# Nanobody mutations at the surface of a FixH family protein

## The starting interface

The target was a FixH family protein from Actinomycetota, possibly a single domain of it.

Target sequence: MVVSEPDPAYDVELQDIPSTRVIAYRLAVTRNGEPVTGAQVCLSADMTGMSAMGVTDDAVEVDTGIYEVAVRFAMAGPWDGTVLVSEGGAEPIAVPLSFDVSR

Starting nanobody: EVQLVESGGGVVQPGGSLRLSCVASRIDQSRIVMAWYRQTPGNQRDWLATIYGERFLFYADSVKGRFTVSRDNAKNTVYLQMNSLRPEDTALYYCRDGLGSYWGQGTLVTVSS

The two are predicted to dock like this:
Amino acid sequence: MVVSEPDPAYDVELQDIPSTRVIAYRLAVTRNGEPVTGAQVCLSADMTGMSAMGVTDDAVEVDTGIYEVAVRFAMAGPWDGTVLVSEGGAEPIAVPLSFDVSR
Amino acid sequence: EVQLVESGGGVVQPGGSLRLSCVASRIDQSRIVMAWYRQTPGNQRDWLATIYGERFLFYADSVKGRFTVSRDNAKNTVYLQMNSLRPEDTALYYCRDGLGSYWGQGTLVTVSS
Repeated sequence: MVVSEPDPAYDVELQDIPSTRVIAYRLAVTRNGEPVTGAQVCLSADMTGMSAMGVTDDAVEVDTGIYEVAVRFAMAGPWDGTVLVSEGGAEPIAVPLSFDVSR
Repeated sequence: EVQLVESGGGVVQPGGSLRLSCVASRIDQSRIVMAWYRQTPGNQRDWLATIYGERFLFYADSVKGRFTVSRDNAKNTVYLQMNSLRPEDTALYYCRDGLGSYWGQGTLVTVSS
């Protein structure tokens, strides 16, 4: 379920290895291969099958198209996330992001 | 099966305020993305605001600074606080589960003297 259909022009790449010991993570956000700058970006993620363990954070742009979140993943294992991206006050689009959290 | 019920609409004078509510009928806690829209006759629905999680807020430029979205997860309720209302805010207001295709029935707001 999404706020809008996923927009295939957008891509989000997690640039750090997720672990239970690290809290700062960089998200590279691109549209048609170009960095997305000046956007409002946030991450929400839940451990697969355990919605009560979710994390959510509003990202801060730390370099052109690179957004940093501060989240603590409580348990190792598979997680399913969604990154919302809003450019220029537009309705946010949703980018799914699945990853494995190590110990 | 999710049903969404909007309420709080009514008639107000220009410059007035209203608070709309959107109650989800079956969801315990996990409406992670909720959004508000409005529609006037003959026009497409306009997106107004989105709340993500408990505190991540997105607003259309047309309402930024005047409208505030918030939520109370204990009540499965999302609110739209509308201040400094103008005649052009007259519309049928809807909430939506932003991750799904569920819409409410709408609540009418009329701004007129």

Residues are numbered sequentially along each chain, without an antibody numbering scheme. All structures and effects on affinity came from computation, and none was measured.

The nanobody rested its CDR2 loop against the target's strands. Its Tyr52, Phe56 and Phe58 surrounded target Cys42, with Tyr52 and Phe58 also reaching target Leu84. Nanobody Trp47 and Thr50 met the target loop around Pro92, where nanobody Tyr37 hydrogen-bonded to target Glu91.

Each design was built from and compared with the template, the best design up to that point. Mutated residues always belong to the nanobody.

## CDR2 and the strands around target Cys42

The first design had arginine in place of Phe56 and methionine in place of Phe58. Phe56 had lain against target Cys42, Thr56, Asp57 and Asp58, and Phe58 against target Gln40, Cys42, Leu84, Ser86 and Pro92. The pair was expected to reduce affinity. No reliable binding pose emerged, perhaps because both rings were lost from this patch together.

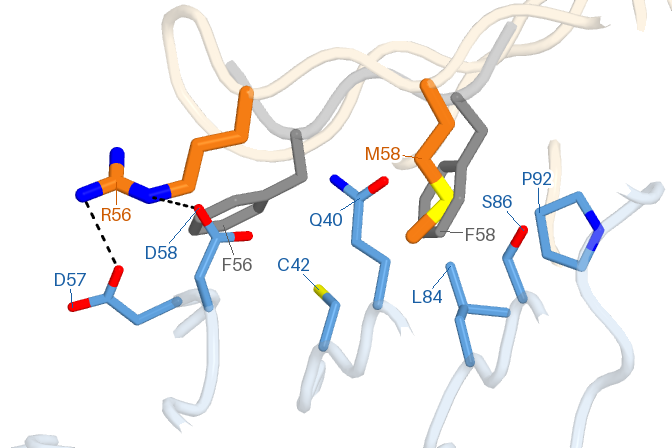
Arginine in place of Phe56 and methionine in place of Phe58 near target Cys42 and Leu84, with old side chains gray, new ones orange and target residues blue. Dashes in these pictures mark polar contacts in a single prediction; the text goes by what most predictions agree on, which may be fewer bonds.

Another design combined valine in place of Thr50, lysine in place of Phe56, histidine in place of Gly98 and isoleucine in place of Gly100. Thr50 had touched target Pro92, Phe56 had covered target Cys42, and the glycines had grazed the target's N-terminus. Affinity was expected to fall. The complex could not be modelled with confidence; a charge at 56 may suit Cys42 poorly despite the nearby aspartates.

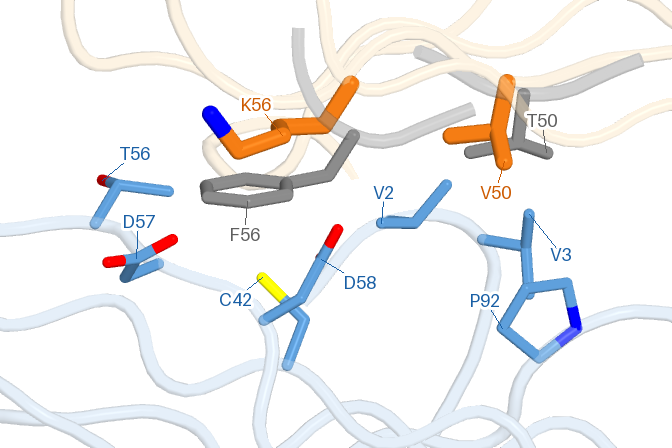
Lysine in place of Phe56 and valine in place of Thr50, with target Cys42, Asp58 and Pro92.

Tryptophan in place of Leu57, histidine in place of Phe58 and valine in place of Leu99 followed. Leu57 had bonded through its backbone to target Gln40, beside the Phe58 patch, while Leu99 had no lasting contact. A reduction in affinity was expected. The pose was uncertain, leaving the cause unresolved.

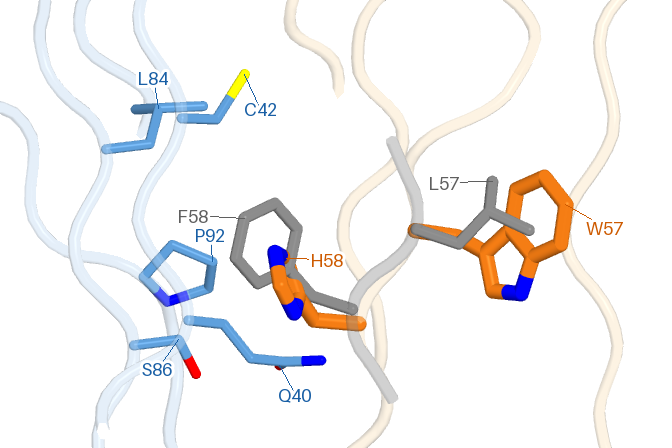
Histidine in place of Phe58 and tryptophan in place of Leu57, with target Gln40, Leu84 and Pro92.

Serine in place of Ile32 and alanine in place of Phe58 came with aspartate in place of both Gly100 and Ser101. Of the old residues, only Phe58 had made substantial contact. Affinity was expected to stay about the same, and the template was kept. Ala58 touched only target Pro92, but Phe56 moved onto target Gln40 and Leu84, suggesting that one ring could cover for the other.

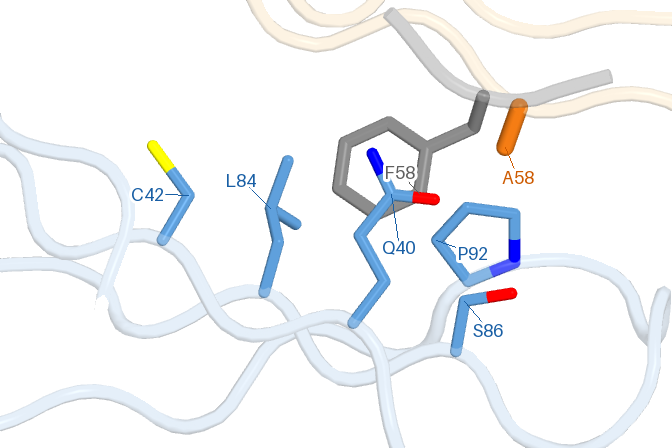
Alanine in place of Phe58, with target Gln40, Leu84 and Pro92.

The next design used leucine in place of Phe56, methionine in place of Leu57 and glutamate in place of Arg96. The first two had met target Cys42 and Gln40, respectively, and Arg96 had brushed target Val3. These mutations were expected to reduce affinity. No dependable pose was found, so contacts offered no explanation.

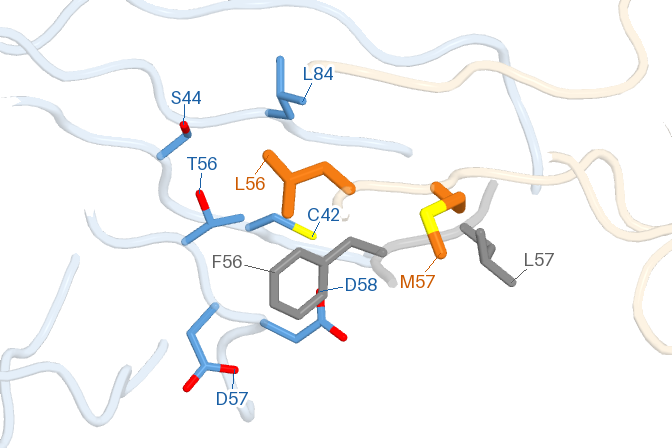
Leucine in place of Phe56 and methionine in place of Leu57, with target Cys42 and Thr56.

Methionine in place of Val33, which had grazed target Val3 and Leu84, was paired with glutamate in place of Phe58, from the Leu84–Pro92 patch. Lower affinity was expected. The nanobody had no clear placement, possibly because a carboxylate is costly to bury against nonpolar side chains.

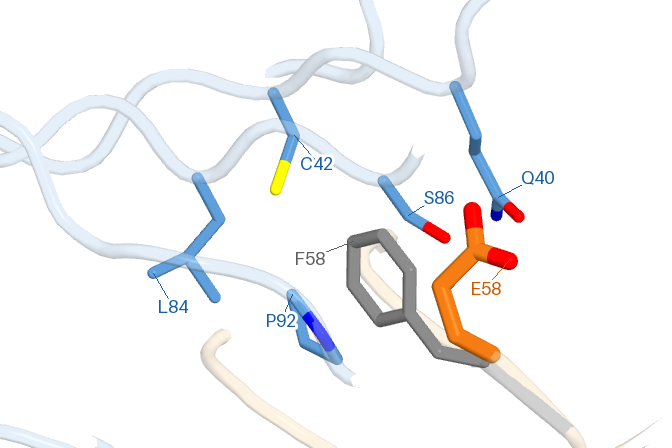
Glutamate in place of Phe58, overlaid on the template's pose, with target Leu84 and Pro92.

Methionine in place of Phe56, the ring beside target Cys42 and Asp58, accompanied serine in place of Leu99, which lacked a steady partner. This design was expected to enhance affinity and became the template. Met56 kept target Cys42 and Thr56 and added Ser44 and Leu84, while Ser99 remained free. The flexible, unbranched methionine may have fitted the strands more closely.

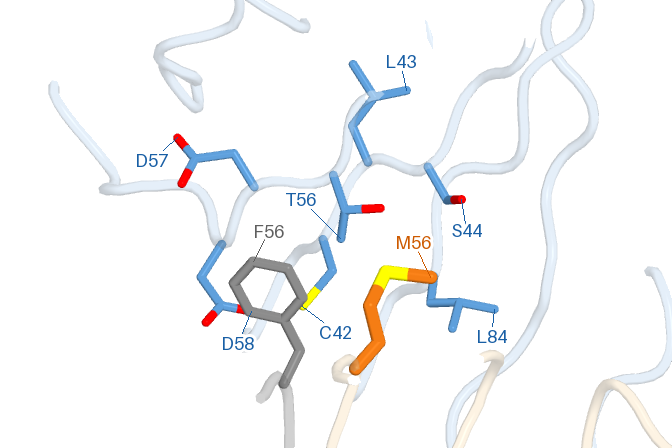
Methionine in place of Phe56, with target Cys42, Ser44, Thr56 and Leu84.

Asparagine in place of Val33, valine in place of Thr50, isoleucine in place of Met56 and serine in place of Asp97 were tested together. Val33 and Thr50 had touched target Val3, Thr50 also Pro92, and Met56 the strands; Asp97 had no stable contact. Affinity was expected to drop sharply. No credible pose remained. Branching at 56 may fit poorly, as leucine had also hinted, though neither mutation was isolated.

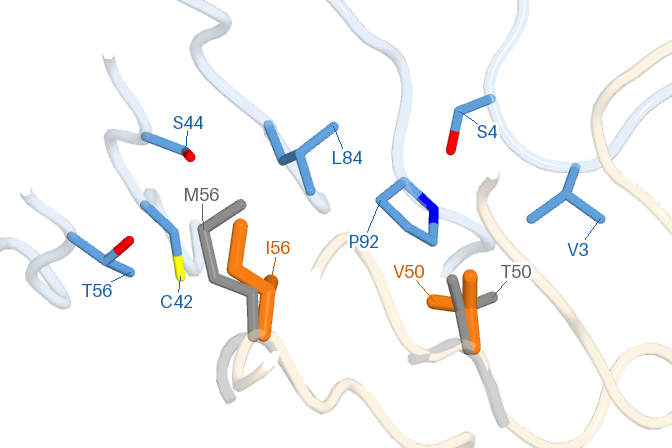
Isoleucine in place of Met56 and valine in place of Thr50, overlaid on the template's pose, with target Val3, Cys42 and Pro92.

Lysine in place of Ala35, which had no regular target contact, was combined with asparagine in place of Phe58, which had spanned target Gln40 to Pro92. A large reduction in affinity was expected. The pose was again undefined. An amide may suit that largely nonpolar patch badly, or lysine may have crowded the interface.

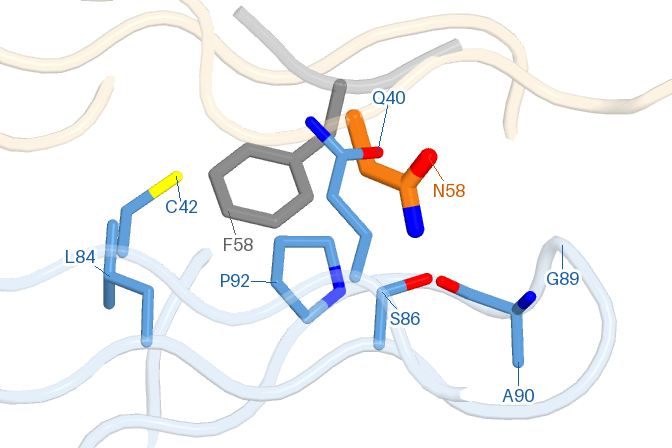
Asparagine in place of Phe58, overlaid on the template's pose, with target Gln40, Leu84 and Pro92.

## The target's N-terminus and Glu91 loop

One design introduced leucine in place of both Val33 and Tyr52, arginine in place of Gly98 and asparagine in place of Ser101. Val33 had contacted target Val3, and Tyr52 target Thr82 and Leu84. Gly98 had skimmed the target's N-terminus, and Ser101 had been free. The set was expected to enhance affinity and was carried forward.

Both leucines met target Leu84. In CDR3, Arg98 formed a salt bridge with target Glu91 and hydrogen bonds with target Ser4 and Pro92. Nanobody Arg96 paired with target Glu5, and Ser99 bonded to the backbone of target Val2. Nonpolar packing and charge pairing plausibly both contributed.

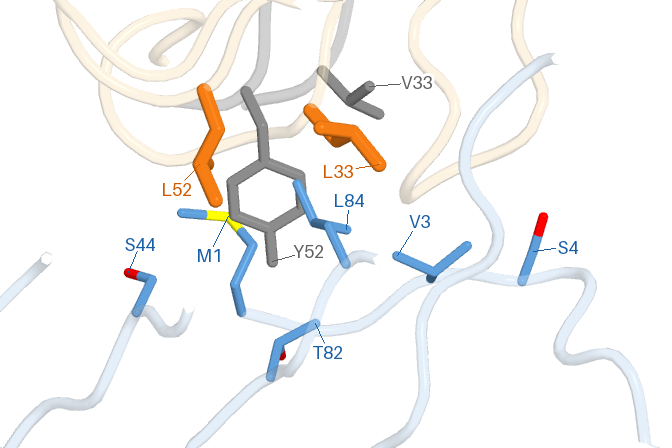
Leucine in place of Tyr52 and Val33, with target Met1, Val3 and Leu84.

Lysine in place of Arg31, which had brushed target Met1 and Ser51, came with leucine in place of Ser99, the partner of target Val2. This was expected to reduce affinity. Lys31 rested on target Ser51, but Leu99 lacked the hydrogen-bonding hydroxyl, and the links to target Ser4 and Glu5 also vanished. The hold on the N-terminus had probably loosened.

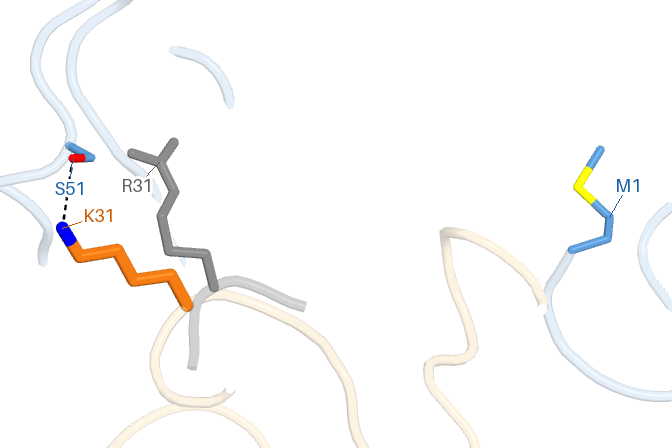
Lysine in place of Arg31, with target Met1 and Ser51.

Arginine in place of Thr50, which had sat against target Pro92, was joined by phenylalanine in place of Tyr59, which had just reached target Gly89. The expected affinity was much lower. No trustworthy pose was obtained; arginine may be too large for the space beside the proline.

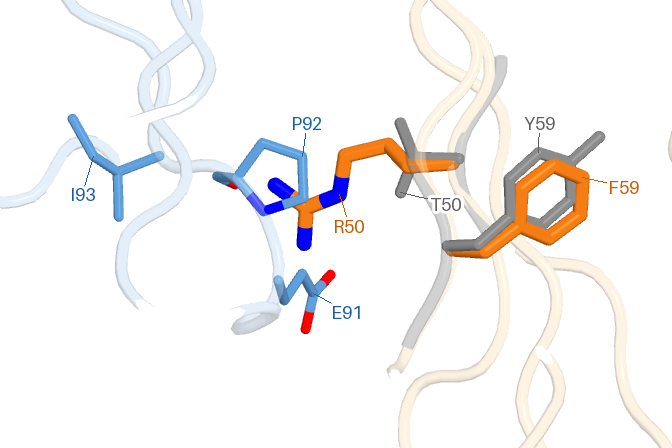
Arginine in place of Thr50 and phenylalanine in place of Tyr59, overlaid on the template's pose, with target Glu91 and Pro92.

A further design carried tryptophan in place of Ile32, arginine in place of Phe58, aspartate in place of Arg96 and glycine in place of Asn101. Phe58 had covered target Leu84 and its neighbors, Arg96 had paired with target Glu5, and the others had lightly touched the N-terminal segment. The combination was expected to reduce affinity greatly. The pose shifted as Arg58 paired with target Asp58, a gain that apparently could not offset the lost packing and Glu5 salt bridge.

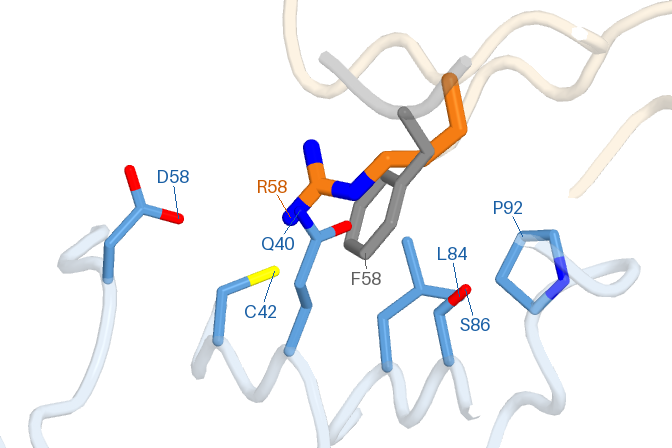
Arginine in place of Phe58, with target Asp58, Leu84 and Pro92.

## The target's Gln40–Asp58 edge and the CDR3 contacts

Alanine in place of Ile32, which had grazed target Met1, was paired with arginine in place of Leu57, whose backbone had bonded to target Gln40. Affinity was expected to rise, and both mutations entered the template. Arg57 kept the backbone bond and Ala32 had no steady partner, so the contacts did not explain the gain.

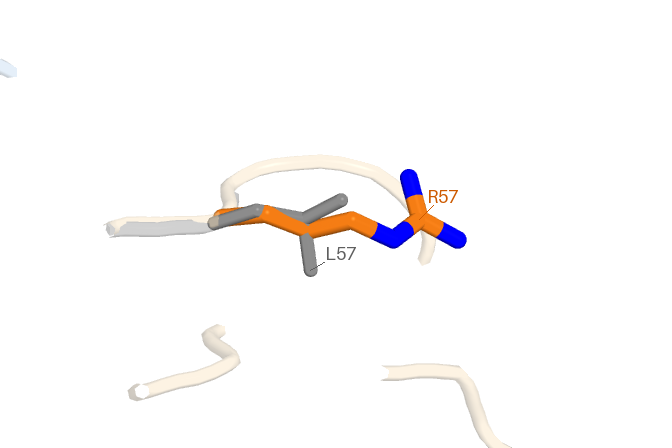
Arginine in place of Leu57, with no target residue near enough to be drawn.

Serine in place of Arg55, tyrosine in place of Met56 and threonine in place of Gly100 came next. Arg55 had formed a salt bridge with target Asp57, Met56 now lay on target Cys42 and Thr56 through Asp58, and Gly100 had been free. The design was expected to reduce affinity. Tyr56 touched the same residues except Thr56, and neither Ser55 nor Thr100 found a partner, so the salt bridge apparently went uncompensated.

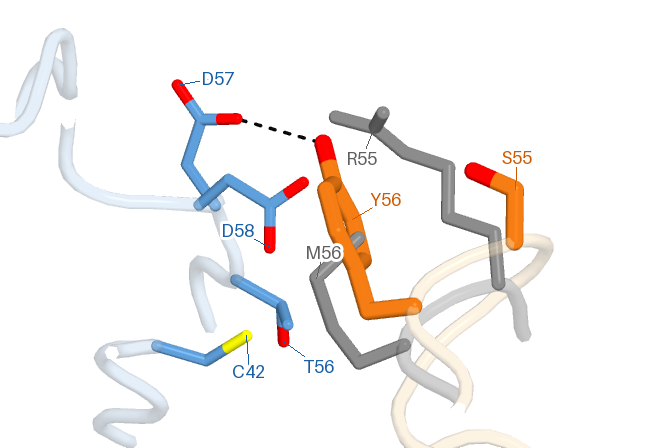
Tyrosine in place of Met56 and serine in place of Arg55, with target Cys42, Asp57 and Asp58.

Asparagine in place of Met56, methionine in place of Arg98 and proline in place of Ser99 altered residues that had met target Cys42, Glu91 and the N-terminus, respectively. A steep fall in affinity was expected. Asn56 hydrogen-bonded to target Asp58 and Met98 touched target Val3, but Pro99 had no lasting contact. Losing the arginine's bonds to target Glu91 and Pro92 probably contributed.

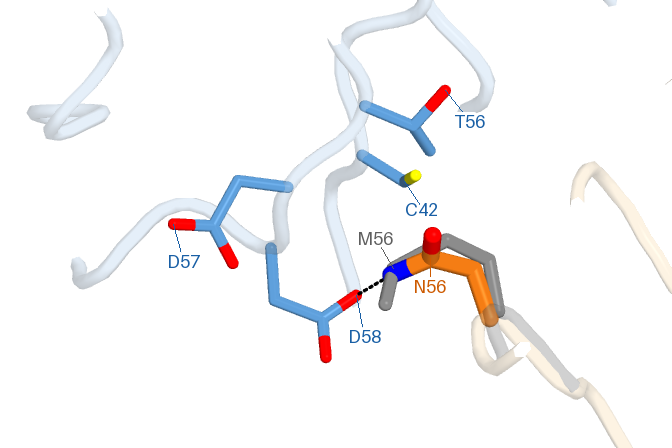
Asparagine in place of Met56, with target Cys42, Thr56 and Asp58.

Isoleucine in place of Leu33, which had touched target Val3 and Leu84, accompanied leucine in place of Arg98, the partner of target Glu91 and Pro92. Here the expectation was reduced affinity. Ile33 kept only Leu84, and Leu98 made no stable contact, again suggesting that a nonpolar side chain could not replace the arginine.

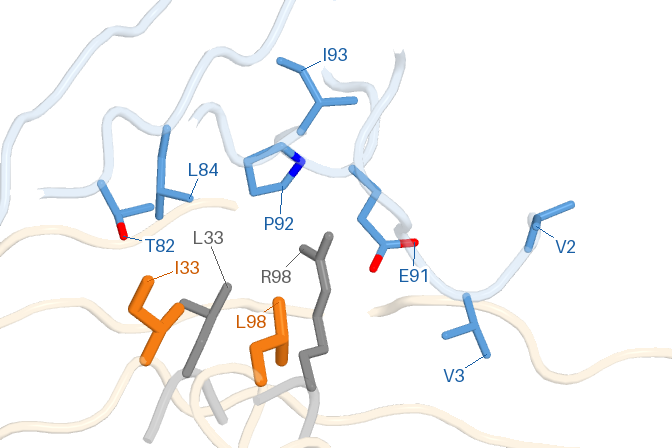
Leucine in place of Arg98 and isoleucine in place of Leu33, with target Val3, Leu84, Glu91 and Pro92.

Serine in place of Arg55 and tyrosine in place of Met56 were also combined with valine in place of Phe58. The old residues had contacted target Asp57, Cys42 and the Gln40–Pro92 patch. This design was expected to enhance affinity and became the template.

Tyr56 spread over target Gln40, Val41, Cys42, Asp58, Leu84 and Pro92, hydrogen-bonding to the Gln40 backbone and, through its own backbone, to Asp58. Ser55 also bonded to target Asp58, and Val58 retained target Gln40, Ser86 and Pro92, although Arg57 lost its backbone bond. The earlier design with Ser55 and Tyr56 had kept Phe58, so valine probably made room for the tyrosine, though the two designs also differed at position 100.

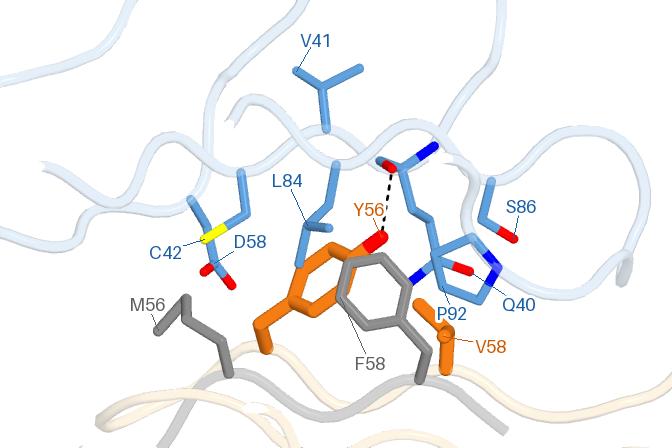
Tyrosine in place of Met56 and valine in place of Phe58, with target Gln40, Cys42, Asp58, Leu84 and Pro92.

## The complex and the target's preferences

That last design was the best overall, with a confidently modelled interface and an expected affinity far above that of the starting nanobody.

Final sequence: EVQLVESGGGVVQPGGSLRLSCVASRIDQSRALMAWYRQTPGNQRDWLATILGESYRVYADSVKGRFTVSRDNAKNTVYLQMNSLRPEDTALYYCRDRSGNYWGQGTLVTVSS

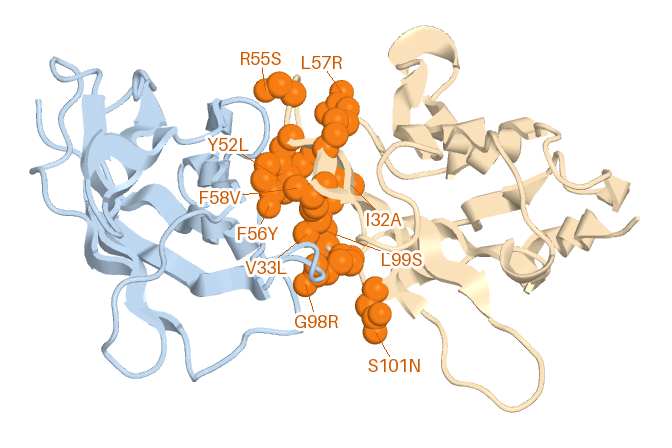
The whole final complex, with the target pale blue, the nanobody pale orange and side chains that differ from the start as orange spheres.

The predictions favored nonpolar cover over target Cys42, Leu84 and Pro92, with nanobody positions 56 and 58 chosen together: methionine with phenylalanine or, better, tyrosine with valine. Leucines at 33 and 52 completed the cover of Leu84, while Trp47 and the small Thr50 met Pro92. Around this patch, the favored partners were Arg98 and Tyr37 for target Glu91, Arg96 for target Glu5, and Ser55 for target Asp58.

The predictions disfavored designs with charged or branched aliphatic residues at 56, polar or charged residues at 58, arginine at 50, acidic residues at 96, or nonpolar replacements for Arg98. Because every design carried several mutations, these preferences apply most firmly to the combinations tested.